Substitutions in a minibinder against exodeoxyribonuclease 7 small subunit

The target is the exodeoxyribonuclease 7 small subunit from Bacteroidota.

Target sequence: MAKKFSYSEATQEIEQIIDQLEAGDLEIDELSTKVKRASQLIKKCKDHLKTTEDRVNEILDEDQDNG

Starting binder sequence: SSERVRRNLRTLRRAVRRLKREGKLPDARLYFLEVRLAAEFPGSEEAIRTAIRALDRIARAARDDPEARRAARELREVLEEKLREKRAAQ

This is the structural model for those sequences.
């Protein structure tokens, strides 16, 4: 079953990963995996915001077109 | 140095909080996290390049904050050195 992307859940997971990294208990392989996962989640969050920003900008441009 | 990196990250974090509060860079926290990850932890070439782009985005948004721009420039030099070191290890 396809799961809808949740911005809030993604940011929570990013913060949890950063907490794990800061604790310093991770072996090198696990550290690399966690950094990669956090980077992937950040990319998804950025893509989500860009899509939303693009739609808002299109609406604002039309609403503010005085000419 | 590690001390210099931490100081610059603190400076950048303050600027990022201001940019978010002022609405000048709504996703500023995500860009900061990319920079922090690459600066403090081992990462891939792609992660380092992404962090450099994030730094440039923050610096552009904070152009009225000389301390933030200086911190971003110094962090950029650190990341570029890491990138060169990763290339040289091959």

All structures and binding outcomes here are predictions, with no laboratory measurement behind them.

Step 1. R to Y at position 36, in binder helix 2, sends computed binding far below that of the starting design. R36 forms a salt bridge with target E22, whereas the tyrosine variant cannot be placed reliably on the target. Losing a positive charge opposite an acidic residue is a likely cause. The start remains the running best.

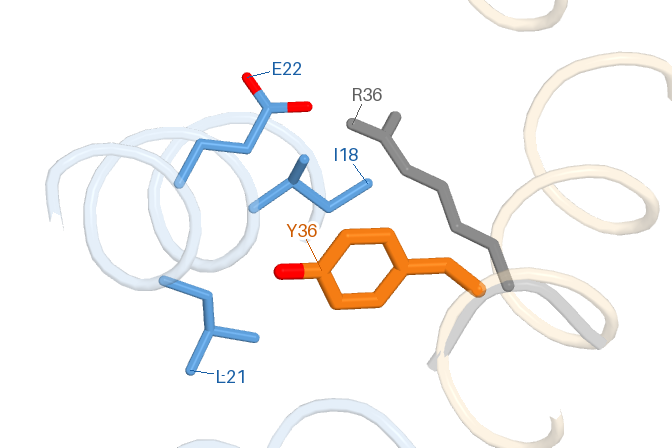
R to Y at position 36, with the old side chain in gray, the new one in orange and target I18, L21 and E22 in blue. Dashes in these pictures mark polar contacts in a single prediction; the text follows the consensus of the predictions, so the two can differ.

Step 2. E to R at position 34, also in helix 2, scores far below the running best and is dropped. E34 lies against target I42 and pairs with the charge of target K46. With arginine, no dependable binding arrangement emerges, plausibly because attraction to that lysine becomes repulsion.

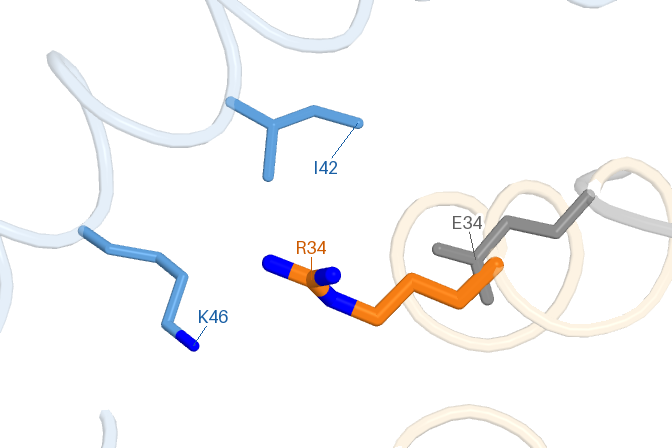
E to R at position 34, with target I42 and K46.

Step 3. F to D at position 41, in a binder loop, outperforms the running best in silico. F41 rests on target L21; D41 meets target V35 instead, and binder E40 gains contact with target E22. A shift in how the loop sits may contribute, since aspartate is no natural partner for valine. The D41 variant becomes the running best.

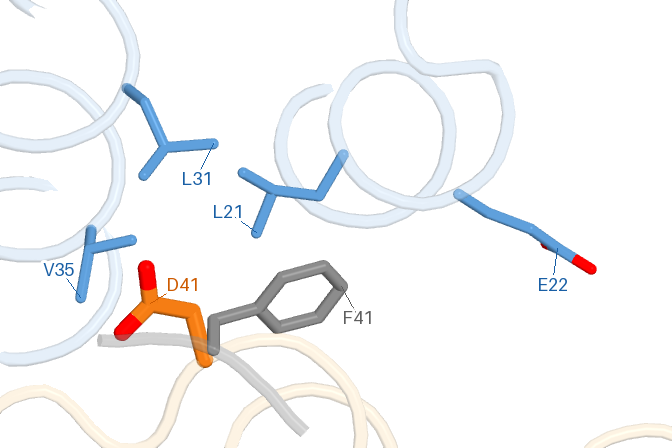
F to D at position 41, with target L21, E22, L31 and V35.

Step 4. L to N at position 37, in helix 2, is computed to be strongly unfavorable. L37 fits against target I18 and A38, and the variant has no trustworthy docked position. A polar amide probably suits this nonpolar patch poorly, as it would shed water without good hydrogen-bond partners in return. L37 stays.

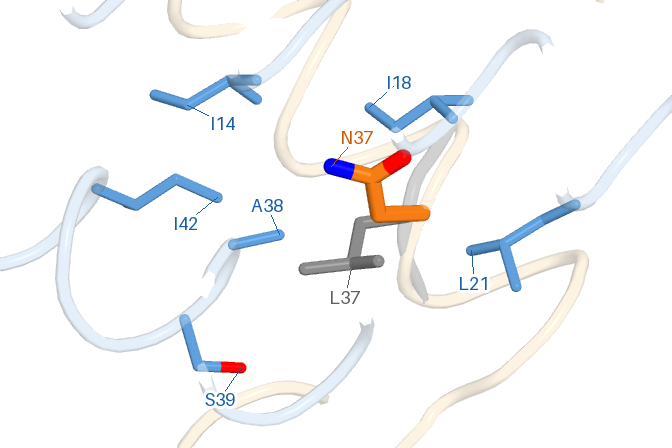
L to N at position 37, overlaid on the earlier design's pose, with target I18, A38 and nearby residues.

Step 5. With T to D at position 50, in helix 3, computed binding goes up. Both side chains only graze target K46, so the contacts alone do not explain the gain. A negative charge near that lysine may help, since electrostatic attraction reaches beyond direct contact. The running best now carries D41 and D50.

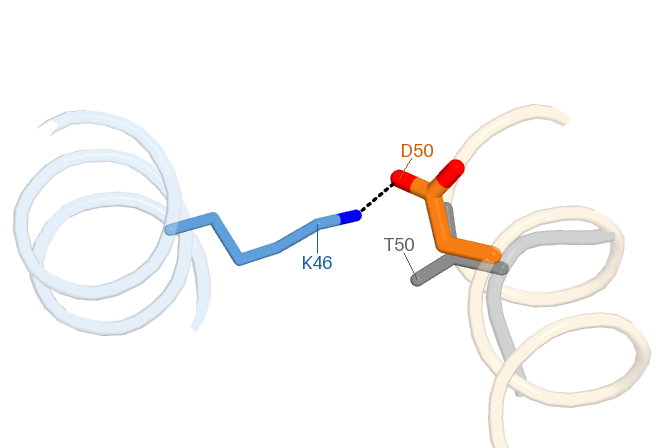
T to D at position 50, with target K46.

Step 6. E to R at position 40, in helix 2, underperforms the running best by a wide margin in silico. E40 touches target L21 and E22, close to the latter's negative charge. Arginine might be expected to relieve that repulsion, yet the variant's placement becomes uncertain. The contacts offer no clear reason, and E40 is kept.

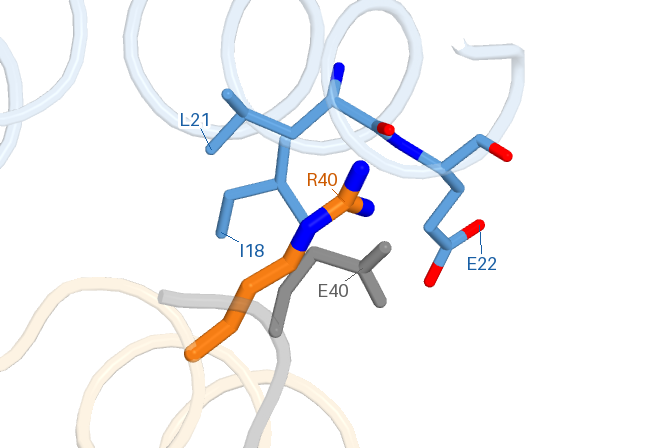
E to R at position 40, overlaid on the earlier design's pose, with target I18, L21 and E22.

Step 7. L to V at position 37, in helix 2, scores far below the running best. Leucine's contacts with target I18 and A38 give way to a complex that cannot be modelled with confidence. Valine is nonpolar but shorter, so together with the asparagine result this suggests that reach and shape matter as well as hydrophobicity. Leucine is retained.

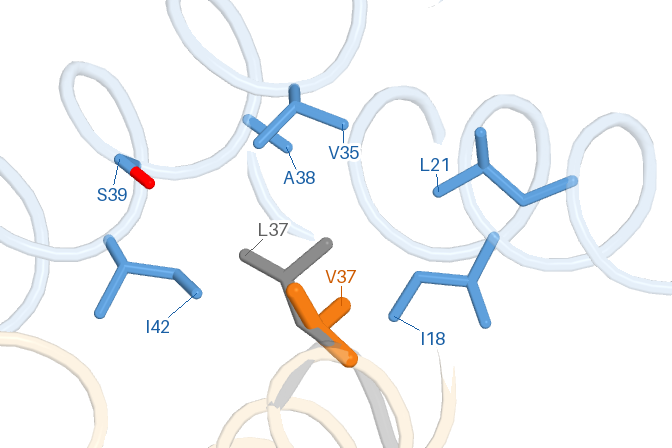
L to V at position 37, overlaid on the earlier design's pose, with target I18, A38 and nearby residues.

Step 8. D to F at position 41, in the loop, scores above the running best. D41 now lies against target L31 and V35, and the restored phenylalanine meets target L21 and E22, where its ring can cover nonpolar surface. This reverses step 3, yet both steps are computed gains. The presence of D50 may change the preference, or the predictions may vary; the contacts do not settle it. F41 and D50 go forward.

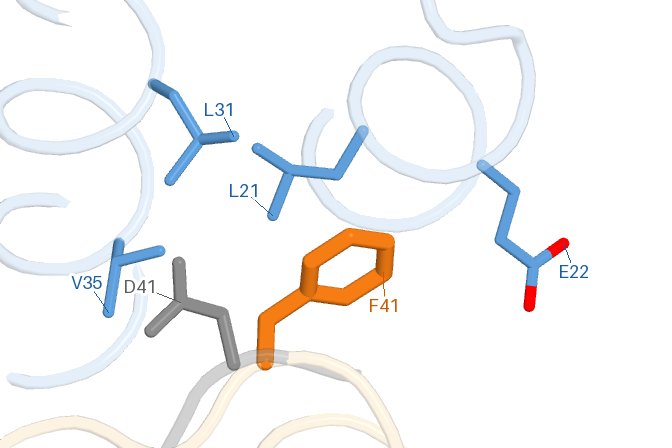
D to F at position 41, with target L21, E22, L31 and V35.

Step 9. D to N at position 27, in a binder loop, leaves computed binding about level. Asparagine keeps both the hydrogen bond to target Y7 and the contact with target L49. The two side chains have similar shapes, and the negative charge appears dispensable. The running best keeps D27.

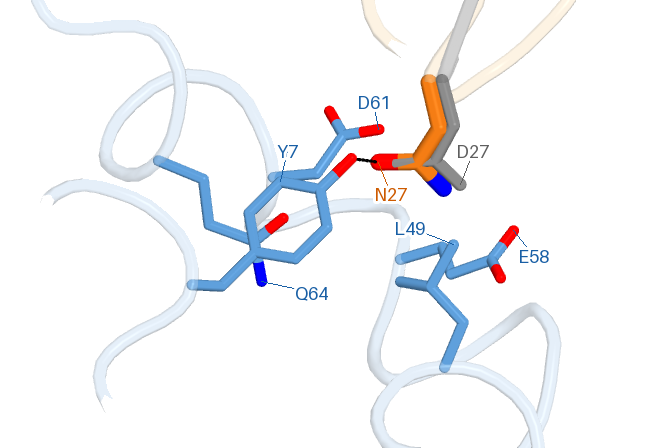
D to N at position 27, with the old binder overlaid on the new pose and target residues including Y7 and L49.

Step 10. R to S at position 29, in helix 2, scores on a par with the running best. The salt bridge from R29 to target E15 disappears, and serine makes no lasting contact. That bridge may be partly redundant, since binder R36 also pairs with target E15 in the running best. The substitution is not adopted.

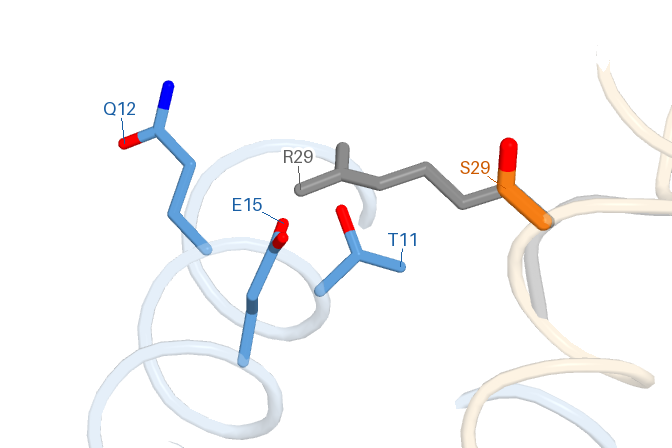
R to S at position 29, with target T11, Q12 and E15.

Step 11. After R to M at position 36, in helix 2, computed binding goes down sharply. In the running best, R36 forms salt bridges with target E15, D19 and E22 and leans on target I18. Methionine preserves only the I18 contact, and binder E40 also parts from target E22. As with tyrosine, a neutral side chain seems unable to serve this acidic patch. R36 stays.

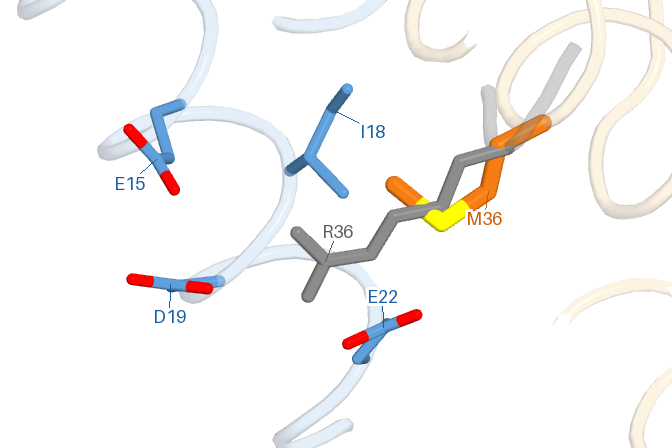
R to M at position 36, with target E15, I18, D19 and E22.

Step 12. L to I at position 37, in helix 2, is computed to be highly unfavorable. Isoleucine still reaches target I18 but trades target A38 for I42. Binder F41 gains target V35, while binder R36 loses its bridge to target E15, and binder E40 and F41 lose target E22. Branching next to the backbone, as in valine, may disturb the seating of the helix. The running best is unchanged.

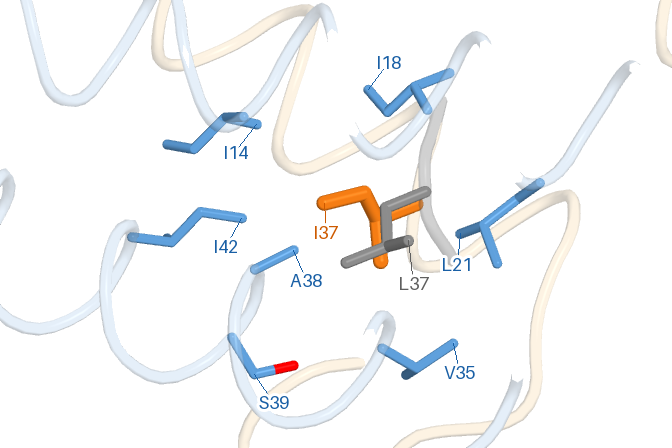
L to I at position 37, with target residues including I18, A38 and I42.

Step 13. D to V at position 27, in the loop, makes little difference in silico. Valine maintains the contact with target L49 but gives up the hydrogen bond to target Y7. Taken with step 9, this suggests that neither the charge nor the hydrogen bond is essential. D27 remains in place.

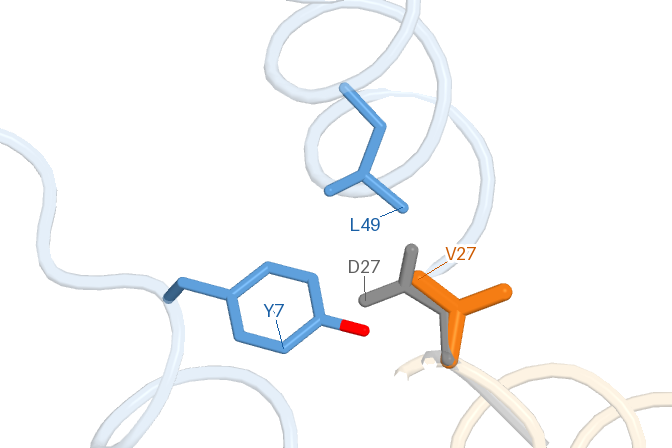
D to V at position 27, with target Y7 and L49.

Step 14. With E to D at position 46, in helix 3, computed binding holds steady. Binder E46 only brushes target K43, and the shorter aspartate has no persistent contact. So marginal an interaction probably contributes little, despite the opposite charges. E46 is kept.

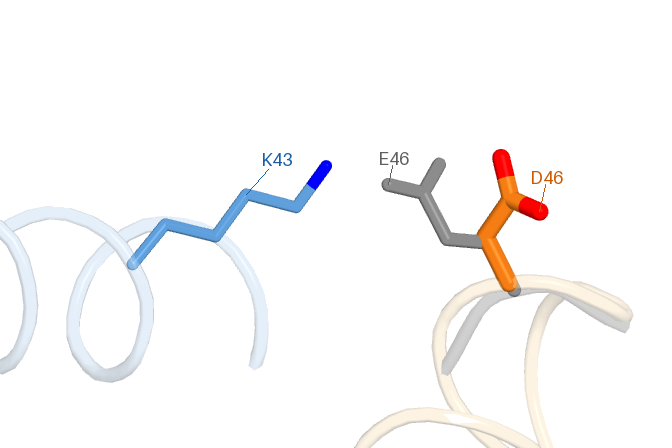
E to D at position 46, with target K43.

Step 15. E to W at position 46, in helix 3, roughly ties the running best. The faint contact with target K43 is lost, and the large ring finds no stable partner on the target. Tolerance of both a small acid and a bulky aromatic suggests a position at the margin of the interface. Tryptophan is not carried forward.

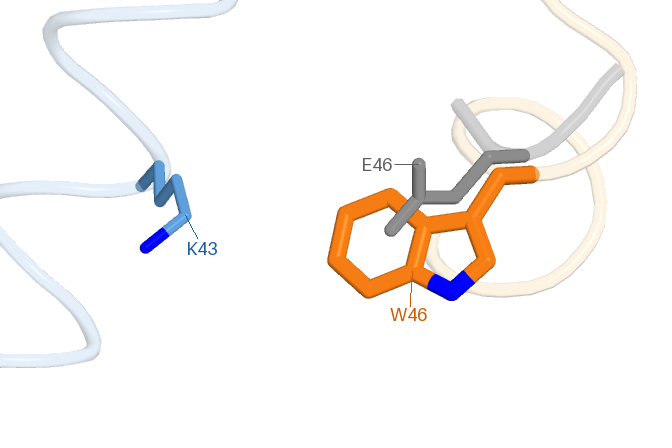
E to W at position 46, with target K43.

Step 16. L to E at position 30, in helix 2, heavily underperforms the running best in silico. L30 nestles among target Y7, I42, C45 and K46. Glutamate still touches Y7 and K46 and adds a hydrogen bond to Y7, but loses I42 and C45. Elsewhere, binder L33 trades target E15 for I42, binder F41 gains target V35, and binder R36 loses its bridges to target E15 and D19. The new bond apparently cannot pay for placing a charge in a largely nonpolar site. L30 stays.

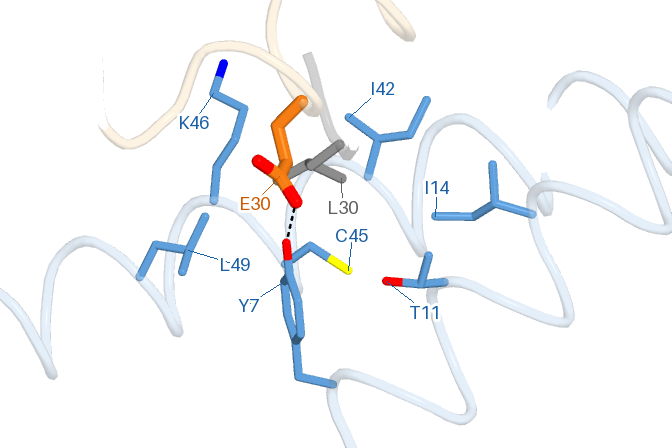
L to E at position 30, with target residues including Y7, I42, C45 and K46.

Step 17. G to S at position 43, in a binder loop, scores below the running best. Either residue makes only glancing contact with target V35, which leaves the decline unexplained. Glycine allows backbone angles that are costly for other residues, and the loop may depend on that freedom. G43 is retained.

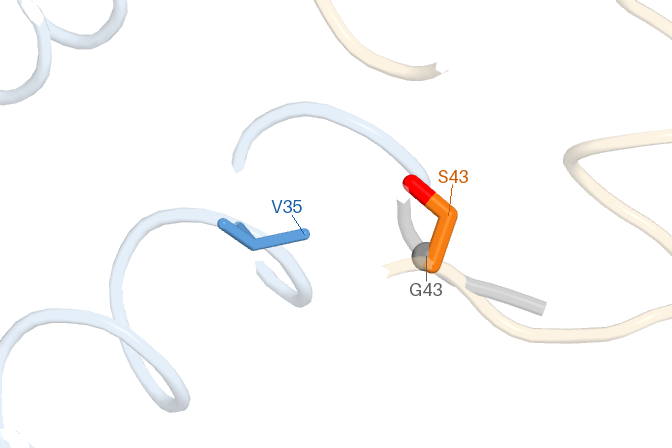
G to S at position 43, with target V35.

Step 18. E to M at position 40, in helix 2, is computed to be about neutral. Methionine removes the like-charge pairing with target E22 but scarcely reaches that residue, so reduced repulsion and reduced contact may cancel. The acid seems unnecessary, which suggests that the loss in step 6 comes from something arginine introduces. E40 stays.

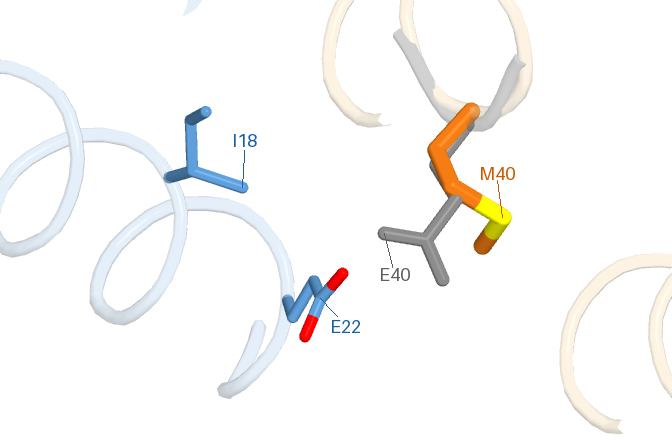
E to M at position 40, with target I18 and E22.

The overall best is the design from step 8: SSERVRRNLRTLRRAVRRLKREGKLPDARLYFLEVRLAAEFPGSEEAIRDAIRALDRIARAARDDPEARRAARELREVLEEKLREKRAAQ

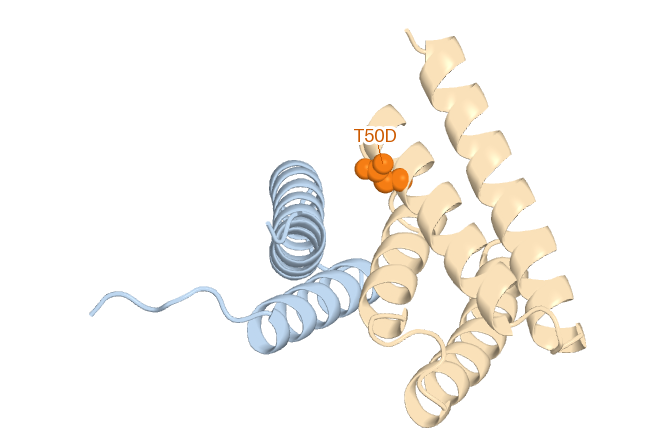
The whole final complex, with the target in pale blue, the binder in pale orange and the side chain that differs from the start as orange spheres.

This design scores far above the start, and its interface is predicted with confidence. Because position 41 returns to phenylalanine, its only net substitution is T to D at position 50. The slight contact of D50 with target K46 does not by itself account for a computed gain that large.

The predictions favor a binder whose helix 2 combines closely fitted nonpolar side chains with complementary charges. Leucine is preferred at position 30, against target Y7, I42, C45 and K46, and at position 37, against target I18 and A38. Binder L33 lies between them on target T11, I14, E15 and I18, though no step tests it. Position 36 favors arginine facing target E15, D19 and E22, and binder R6, also untested, pairs with that same E22. Near target K46, the predictions favor the acidic binder residues E34 and D50.

They disfavor a neutral replacement for binder R36, arginine at 34 or 40, glutamate at 30, a polar or beta-branched residue at 37 and, less severely, serine in place of G43. Phenylalanine is preferred to aspartate at 41 when D50 is present. Positions 27, 29 and 46 tolerate the substitutions tried, as position 40 tolerates methionine, so they appear to offer the most room for change at little cost in predicted binding.